The target is macrophage migration inhibitory factor (MIF) from Oscillospiraceae.

Target sequence: MPYVQVRVSVPLTQEQIEKLAAETLNSIDLIPGKSAPVTMAEIIPDCNLYFGTVDGEPCAIVDVAANNSPDSTDLKAYSKHVCKALNEIAGIELGRIYIKHHANPEWHTGRMFIE

Starting antibody Fv, numbered sequentially along each chain: VH: EVQLQQSGPELVKPGASVKMSCKASGYTYTEVPTHWVKQKPGQGLEWIGYILMDFDIIKYNEKFKGKATLTSDKSSSTAYMELSSLTSEDSAVYYCARDDSFGYWGQGTLVTVSA VL: DIVMTQSPATLSVTPGDRVSLSCRASQSIGRTLHWYRQKSHESPRLLIKYADILASGIPSRFSGSGSGSDFTLSINSVEPEDVGVYYCQNSMRVPFTFGSGTKLEIK

Modelled complex:
């Protein structure tokens, strides 16, 4: 059930959006027990994001929501992968990326409540 | 550690159907896909499709639509694949594998189609 | 479908050699590329996931590199038990296609 929301301050082509979506979805099993078929990724370009000052330099923030609190070691591998993808695909410097991990225990799918 | 135990070898006649199983043990998550992979003798690997047991999510390689049918039994942690209208081209070893990066593999089920 | 092209088809080596196996995708797949080794009469085994991440329990002599469409698996000192067929796999888009394999042999 992971939901990954990627916000970047720059425009992206459709190809860049799809590559970022692929990198965020297909690497989610770096977090044990997670899989791409039950993960949603949202890629949001052109956000009014500012880091430190209003200078227009590229930056990004990522929210990763999951139904449990994974071990921080497992989260690090996924976070590093996403940071590499943002740098290589979107040209965002590593020092201008934040990734937040959230434990959200209560989920409902279209069929059932998940505890 | 996850272990995948597949059903035994099958010797079948052309035109018949065969149903094989893949039972997971040591596994605490049902949110991870079970993949199926074909390997003809002396040849490479060909992805057939995957199933997520709890979500009833199934994806097929278009090449195998109509040939393969994936089902599961959630209570026994067992995935099934049925092959229909068998021909000599279906003679192969069939593997199950789990995780998006295929971290766990069953031992394979040999299917031999012989007149 | 994404076509995965591996080279060489066969690689004959002496134990202790450093070797590199090549995999090329017909279109960019980022880093969503996995490597497997299949020993004779065994199931495939995951070696490297996401181009450069060593799978659990795999010896450090194995490493992976590359992104986009060109990928390399390296073994920095081949051991006799490394004999087998090595496959790369696309996991970016369905269908999840495999390369034709590189057979590693001991001279």

All structures and binding effects here are computed predictions, not experimental measurements.

## Variant 1: heavy 101 and light 31

Problem: Does heavy Ser101Leu + light Arg31Lys help or hurt?

Solution: It hurts predicted binding badly, and the starting design stays. Heavy Ser101, in CDR-H3, hydrogen-bonds to target Asp29. Light Arg31, in CDR-L1, rests against target His81 and forms a salt bridge with target Glu88. The variant cannot be placed reliably on the target, so its contacts are unknown. Leucine may be a poor neighbour for a carboxylate, but neither mutation can be singled out.

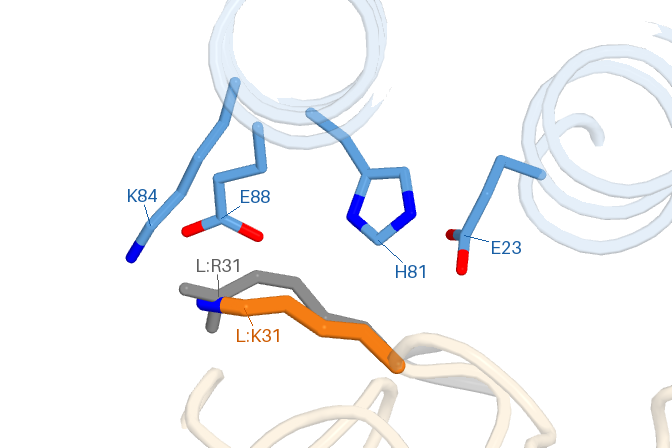
Light Arg31Lys, with the old side chain in gray, the new one in orange, and target Glu23, His81, Lys84 and Glu88 in blue. Here and below, any dashes link polar atoms that lie close in one sampled model; the discussion ignores those that don't recur across predictions.

## Variant 2: heavy 50 and light 29

Problem: If heavy Tyr50Asn + light Ile29Val were built, would it bind better than the starting design?

Solution: Probably not; they are predicted to be even, and neither mutation is kept. In CDR-H2, heavy Tyr50 lies against target Pro37, a contact the shorter asparagine loses. Light Ile29 only grazes target Glu23, and valine makes no lasting contact. A backbone hydrogen bond from light Met92 to target Asn26 also disappears. These contacts appear dispensable here.

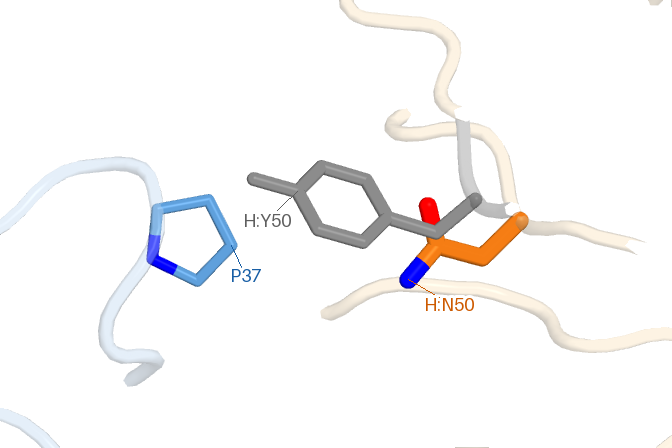
Heavy Tyr50Asn beside target Pro37.

## Variant 3: light 32

Problem: True or false: light Thr32Gln weakens predicted binding.

Solution: False; predicted binding strengthens, and this becomes the best design so far. Threonine at this CDR-L1 position touches only target Asn26. Glutamine lies against target Ala22, Glu23 and Asn26 and hydrogen-bonds to target Glu23 and Ser27, while light Arg31 gains packing with target Lys84. The likely advantage is reach: a longer side chain brings an amide, both donor and acceptor, to a polar helix face.

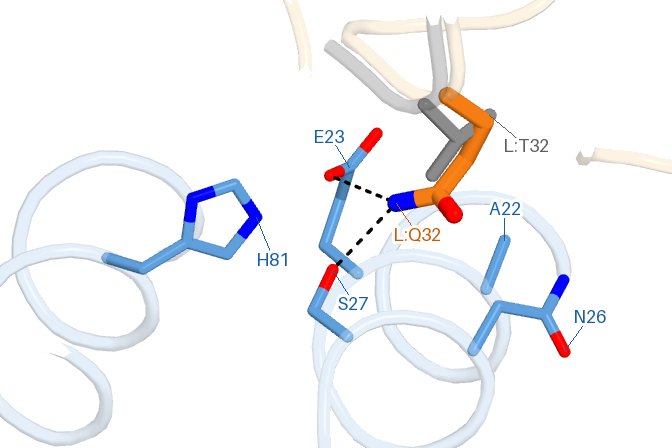
Light Thr32Gln with target Ala22, Glu23, Asn26, Ser27 and His81.

## Variant 4: heavy 33 and light 92

Problem: Does heavy Pro33Val + light Met92Phe help or hurt?

Solution: Neither; predicted binding is about the same, and the pair is set aside. In CDR-H1, heavy residue 33 trades contact with target Ser35 for target Pro37. In CDR-L3, light Phe92 does what methionine does, touching target Ala22 and bonding through its backbone to target Asn26. Light Ser28 gains a hydrogen bond to target Lys19, but heavy Glu31 loses one to target Asn67 and light Gln32 loses its packing against target Asn26.

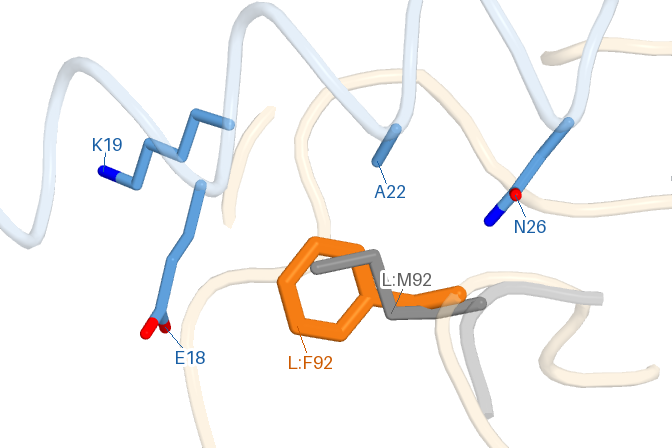
Light Met92Phe with target Glu18, Lys19, Ala22 and Asn26.

## Variant 5: light 30 and 92

Problem: If built, would light Gly30Ser + Met92Phe beat the best design so far?

Solution: Most likely, yes; predicted binding improves, and both mutations join light Gln32. Light Gly30 hardly reaches target Glu23, whereas serine hydrogen-bonds to it and sits against both it and target Lys19. Light Phe92 again keeps methionine's contacts, and light Ser28 again bonds to target Lys19. The added hydroxyl is a plausible source of the gain, although serine is not tested alone.

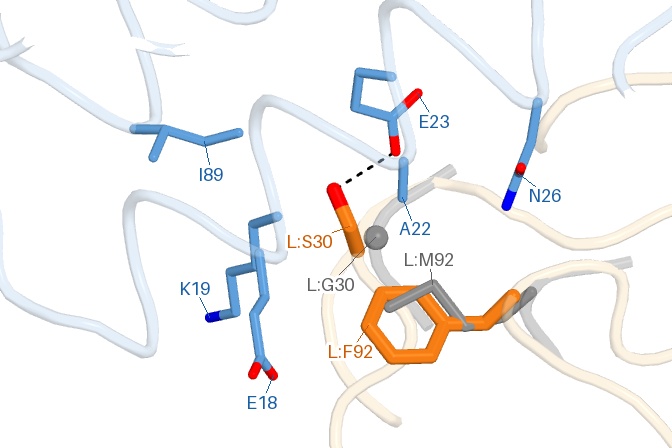
Light Gly30Ser + Met92Phe with target Lys19, Ala22, Glu23 and Asn26.

## Variant 6: heavy 33

Problem: True or false: heavy Pro33Val alone weakens predicted binding.

Solution: False; modelled binding barely shifts, and proline stays. In this design proline only brushes target Ser35 and Pro37, and valine brushes just the serine. With so little contact on this target loop, exchanging one small nonpolar residue for another seems to matter little.

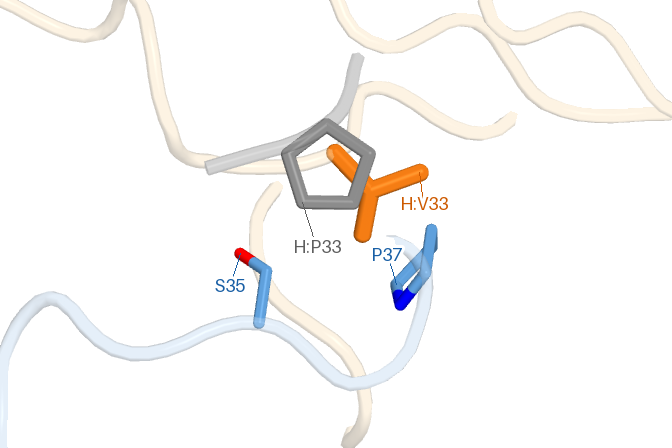
Heavy Pro33Val near target Ser35 and Pro37.

## Variant 7: heavy 55 and 56

Problem: Does heavy Phe55Glu + Asp56Asn help or hurt?

Solution: Neither, by prediction, so this CDR-H2 pair is not adopted. Heavy Phe55 nestles among target Met1, Val38, Met112 and Ile114, while glutamate merely skims target Val38 and Arg111. Heavy residue 56 grazes target Arg111 in either form, and heavy Glu31 loses its bond to target Asn67. The contacts do not explain why giving up so much hydrophobic packing costs so little.

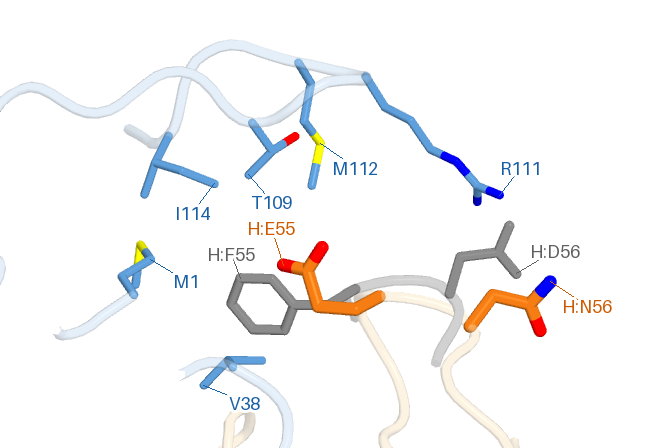
Heavy Phe55Glu + Asp56Asn with target Met1, Val38, Arg111, Met112 and Ile114.

## Variant 8: light 30 and 31

Problem: Would an antibody carrying light Ser30Phe + Arg31Val outperform the best design so far?

Solution: Probably not; it is predicted to fall short and is dropped. Light Phe30 reaches target Glu23, Ala85, Glu88 and Ile89 but cannot make serine's hydrogen bond to Glu23. Light Val31 loses arginine's salt bridge with target Glu88 and backbone bond to target Glu23. Heavy Asp100 also loses a backbone bond to target Asp29. Nonpolar contact seems a poor substitute for polar bonds on this charged surface.

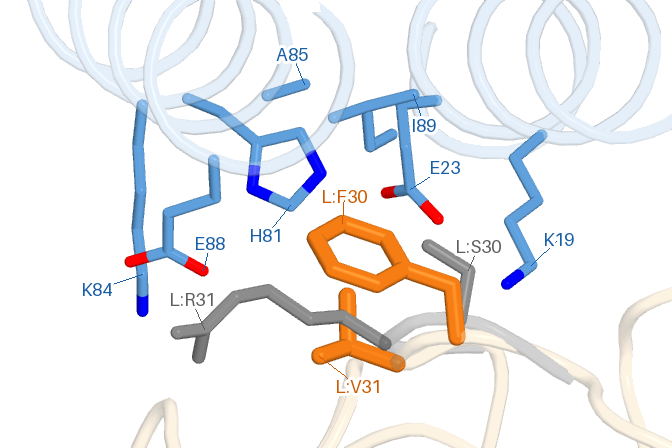
Light Ser30Phe + Arg31Val with target Glu23, Lys84, Ala85, Glu88 and Ile89.

## Variant 9: heavy 101 and light 28

Problem: True or false: heavy Ser101Asp + light Ser28Glu is predicted to make a weaker binder.

Solution: False; computed binding hardly moves, and both serines remain. Light Glu28, in CDR-L1, turns a hydrogen bond with target Lys19 into a salt bridge but sits near the like-charged target Glu15. Heavy Asp101 keeps its backbone bond to target Asp29 but replaces serine's side-chain bond with a nearby negative charge. Attraction and repulsion may roughly cancel.

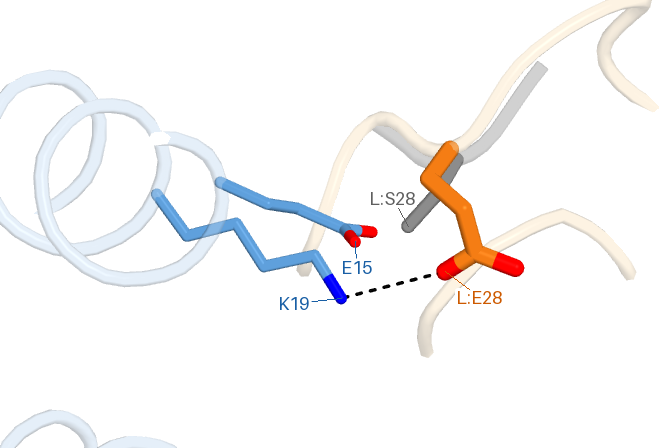
Light Ser28Glu with target Glu15 and Lys19.

## Variant 10: heavy 50 and light 28

Problem: Does heavy Tyr50Asn + light Ser28Pro help or hurt?

Solution: It hurts predicted binding and is not kept. Heavy Asn50 again loses touch with target Pro37, and light Pro28 gives up the hydrogen bond to target Lys19. Because heavy Tyr50Asn is tolerated in variant 2, suspicion falls on proline, which lacks a hydroxyl and constrains the backbone. The two backgrounds differ, so this remains an inference.

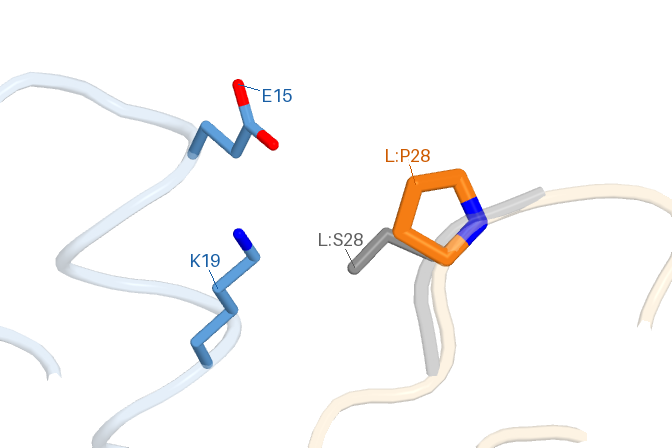
Light Ser28Pro with target Glu15 and Lys19.

## Variant 11: light 50

Problem: If light Tyr50Gly were built, would it beat the best design so far?

Solution: Probably not; it is predicted to fall far short and is discarded. Light Tyr50, in CDR-L2, lies against target Asn26, Ser27, Asp29, Leu30 and His81, and hydrogen-bonds to target Asp29 and the backbone of target Asn26. Glycine retains none of this, and heavy Asp100 and Ser101 lose their backbone bonds to target Asp29. Despite some new packing elsewhere, the interface appears to lose a central anchor.

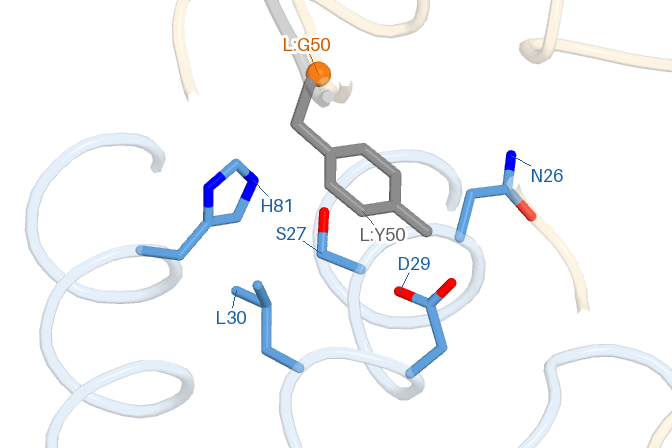
Light Tyr50Gly with target Asn26, Ser27, Asp29, Leu30 and His81.

## Variant 12: light 31 and 50

Problem: True or false: light Arg31Ile + Tyr50Thr weakens predicted binding.

Solution: True; modelled binding is far weaker, and neither mutation is kept. No dependable bound arrangement emerges, so the new contacts are unknown. Isoleucine cannot form arginine's salt bridge with target Glu88, and threonine is probably too small to span target Asn26, Leu30 and His81 as tyrosine does. This fits variant 11, though both mutations may contribute.

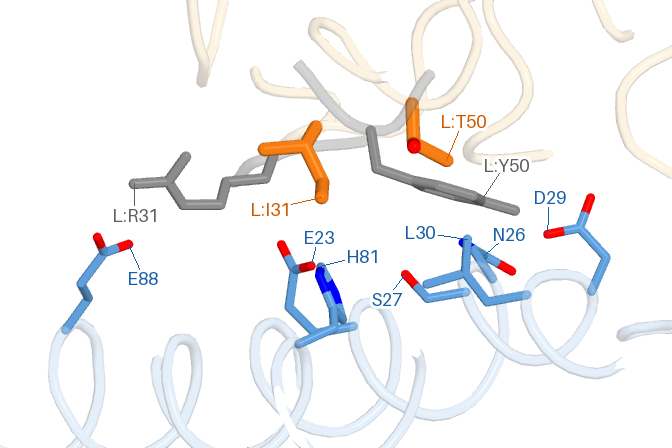
Light Arg31Ile + Tyr50Thr with target Glu23, Asn26, Asp29, Leu30, His81 and Glu88.

## Variant 13: light 28

Problem: Does light Ser28Tyr help or hurt?

Solution: It hurts greatly in the prediction, so serine stays. Tyrosine leans on target Lys19 instead of hydrogen-bonding to it, and light Ser30 loses its own contact with that lysine. Together with the glutamate and proline variants, this suggests that a polar bond to target Lys19 matters, though these modest contact changes do not fully explain so large a loss.

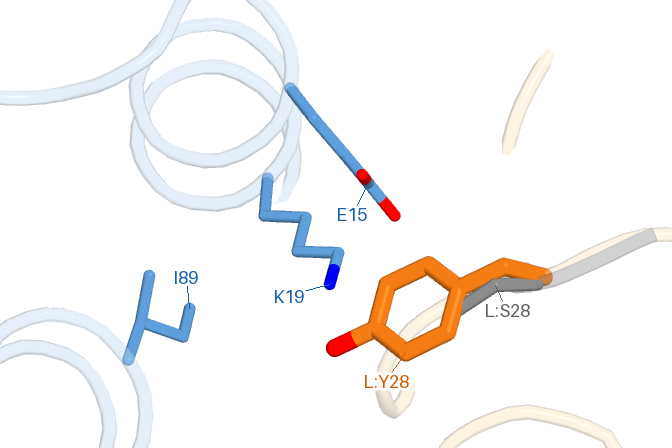
Light Ser28Tyr with target Glu15, Lys19 and Ile89.

## Variant 14: heavy 99 and light 50

Problem: Assuming heavy Asp99Glu + light Tyr50Phe were built, would it beat the best design so far?

Solution: Most likely, yes; it is predicted to bind better, and both mutations are carried forward. Light Phe50 loses tyrosine's two hydrogen bonds but packs against the same five target residues, suggesting that the ring is what counts. Heavy Glu99, in CDR-H3, remains near the like-charged target Asp29. Light Lys49 gains a salt bridge with that aspartate, and light Gln32 gains a hydrogen bond to target Asn26. These neighbouring bonds may explain the improvement, which cannot be assigned to either mutation alone.

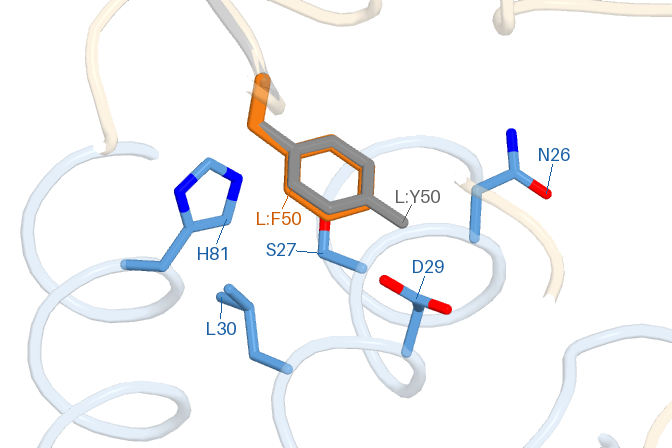
Light Tyr50Phe with target Asn26, Ser27, Asp29, Leu30 and His81.

## Variant 15: heavy 53 and light 31

Problem: True or false: heavy Met53Leu + light Arg31Ser weakens predicted binding.

Solution: False; expected binding is nearly unchanged, and the pair is not adopted. Heavy residue 53, in CDR-H2, makes no lasting target contact in either form. Light Ser31 loses the salt bridge with target Glu88 and packing against target Lys84, but keeps the backbone bond to target Glu23 and adds a side-chain bond to it. That bond may compensate, so arginine does not seem essential.

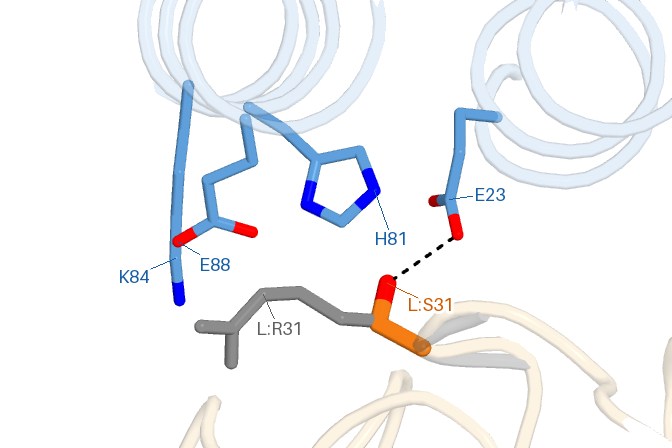
Light Arg31Ser with target Glu23, His81, Lys84 and Glu88.

## What this target wants from a binder

The best design overall carries heavy Asp99Glu and light Gly30Ser + Thr32Gln + Tyr50Phe + Met92Phe. Its interface is modelled with confidence, and it is predicted to bind far better than the starting design.

Final sequence: VH: EVQLQQSGPELVKPGASVKMSCKASGYTYTEVPTHWVKQKPGQGLEWIGYILMDFDIIKYNEKFKGKATLTSDKSSSTAYMELSSLTSEDSAVYYCAREDSFGYWGQGTLVTVSA VL: DIVMTQSPATLSVTPGDRVSLSCRASQSISRQLHWYRQKSHESPRLLIKFADILASGIPSRFSGSGSGSDFTLSINSVEPEDVGVYYCQNSFRVPFTFGSGTKLEIK

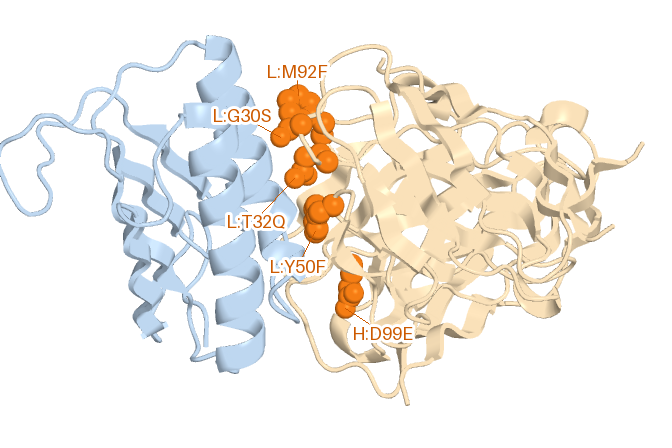
The final complex, with the target in pale blue, the antibody in pale orange and the mutated side chains as orange spheres.

The predictions favor an aromatic ring at light 50, against target Asn26, Ser27, Asp29, Leu30 and His81, with no need for a hydroxyl. Around it they favor hydrogen-bonding side chains in CDR-L1: glutamine at light 32 to reach along the target helix, serine at light 30 for target Glu23, and serine or perhaps glutamate at light 28 for target Lys19. Light 31 accommodates arginine or serine, and methionine and phenylalanine make similar contacts at light 92.

Target Asp29 is held by light Lys49 and heavy Asp100 and Ser101, an arrangement that seems worth preserving. Heavy 33, 53, 55 and 56 appear tolerant of the substitutions tried.

The predictions argue most clearly against removing the ring at light 50 or placing a bulky tyrosine at light 28. Less certainly, because the evidence comes from paired mutations, they also disfavor proline at light 28 and hydrophobic replacements at light 30, light 31 and heavy 101.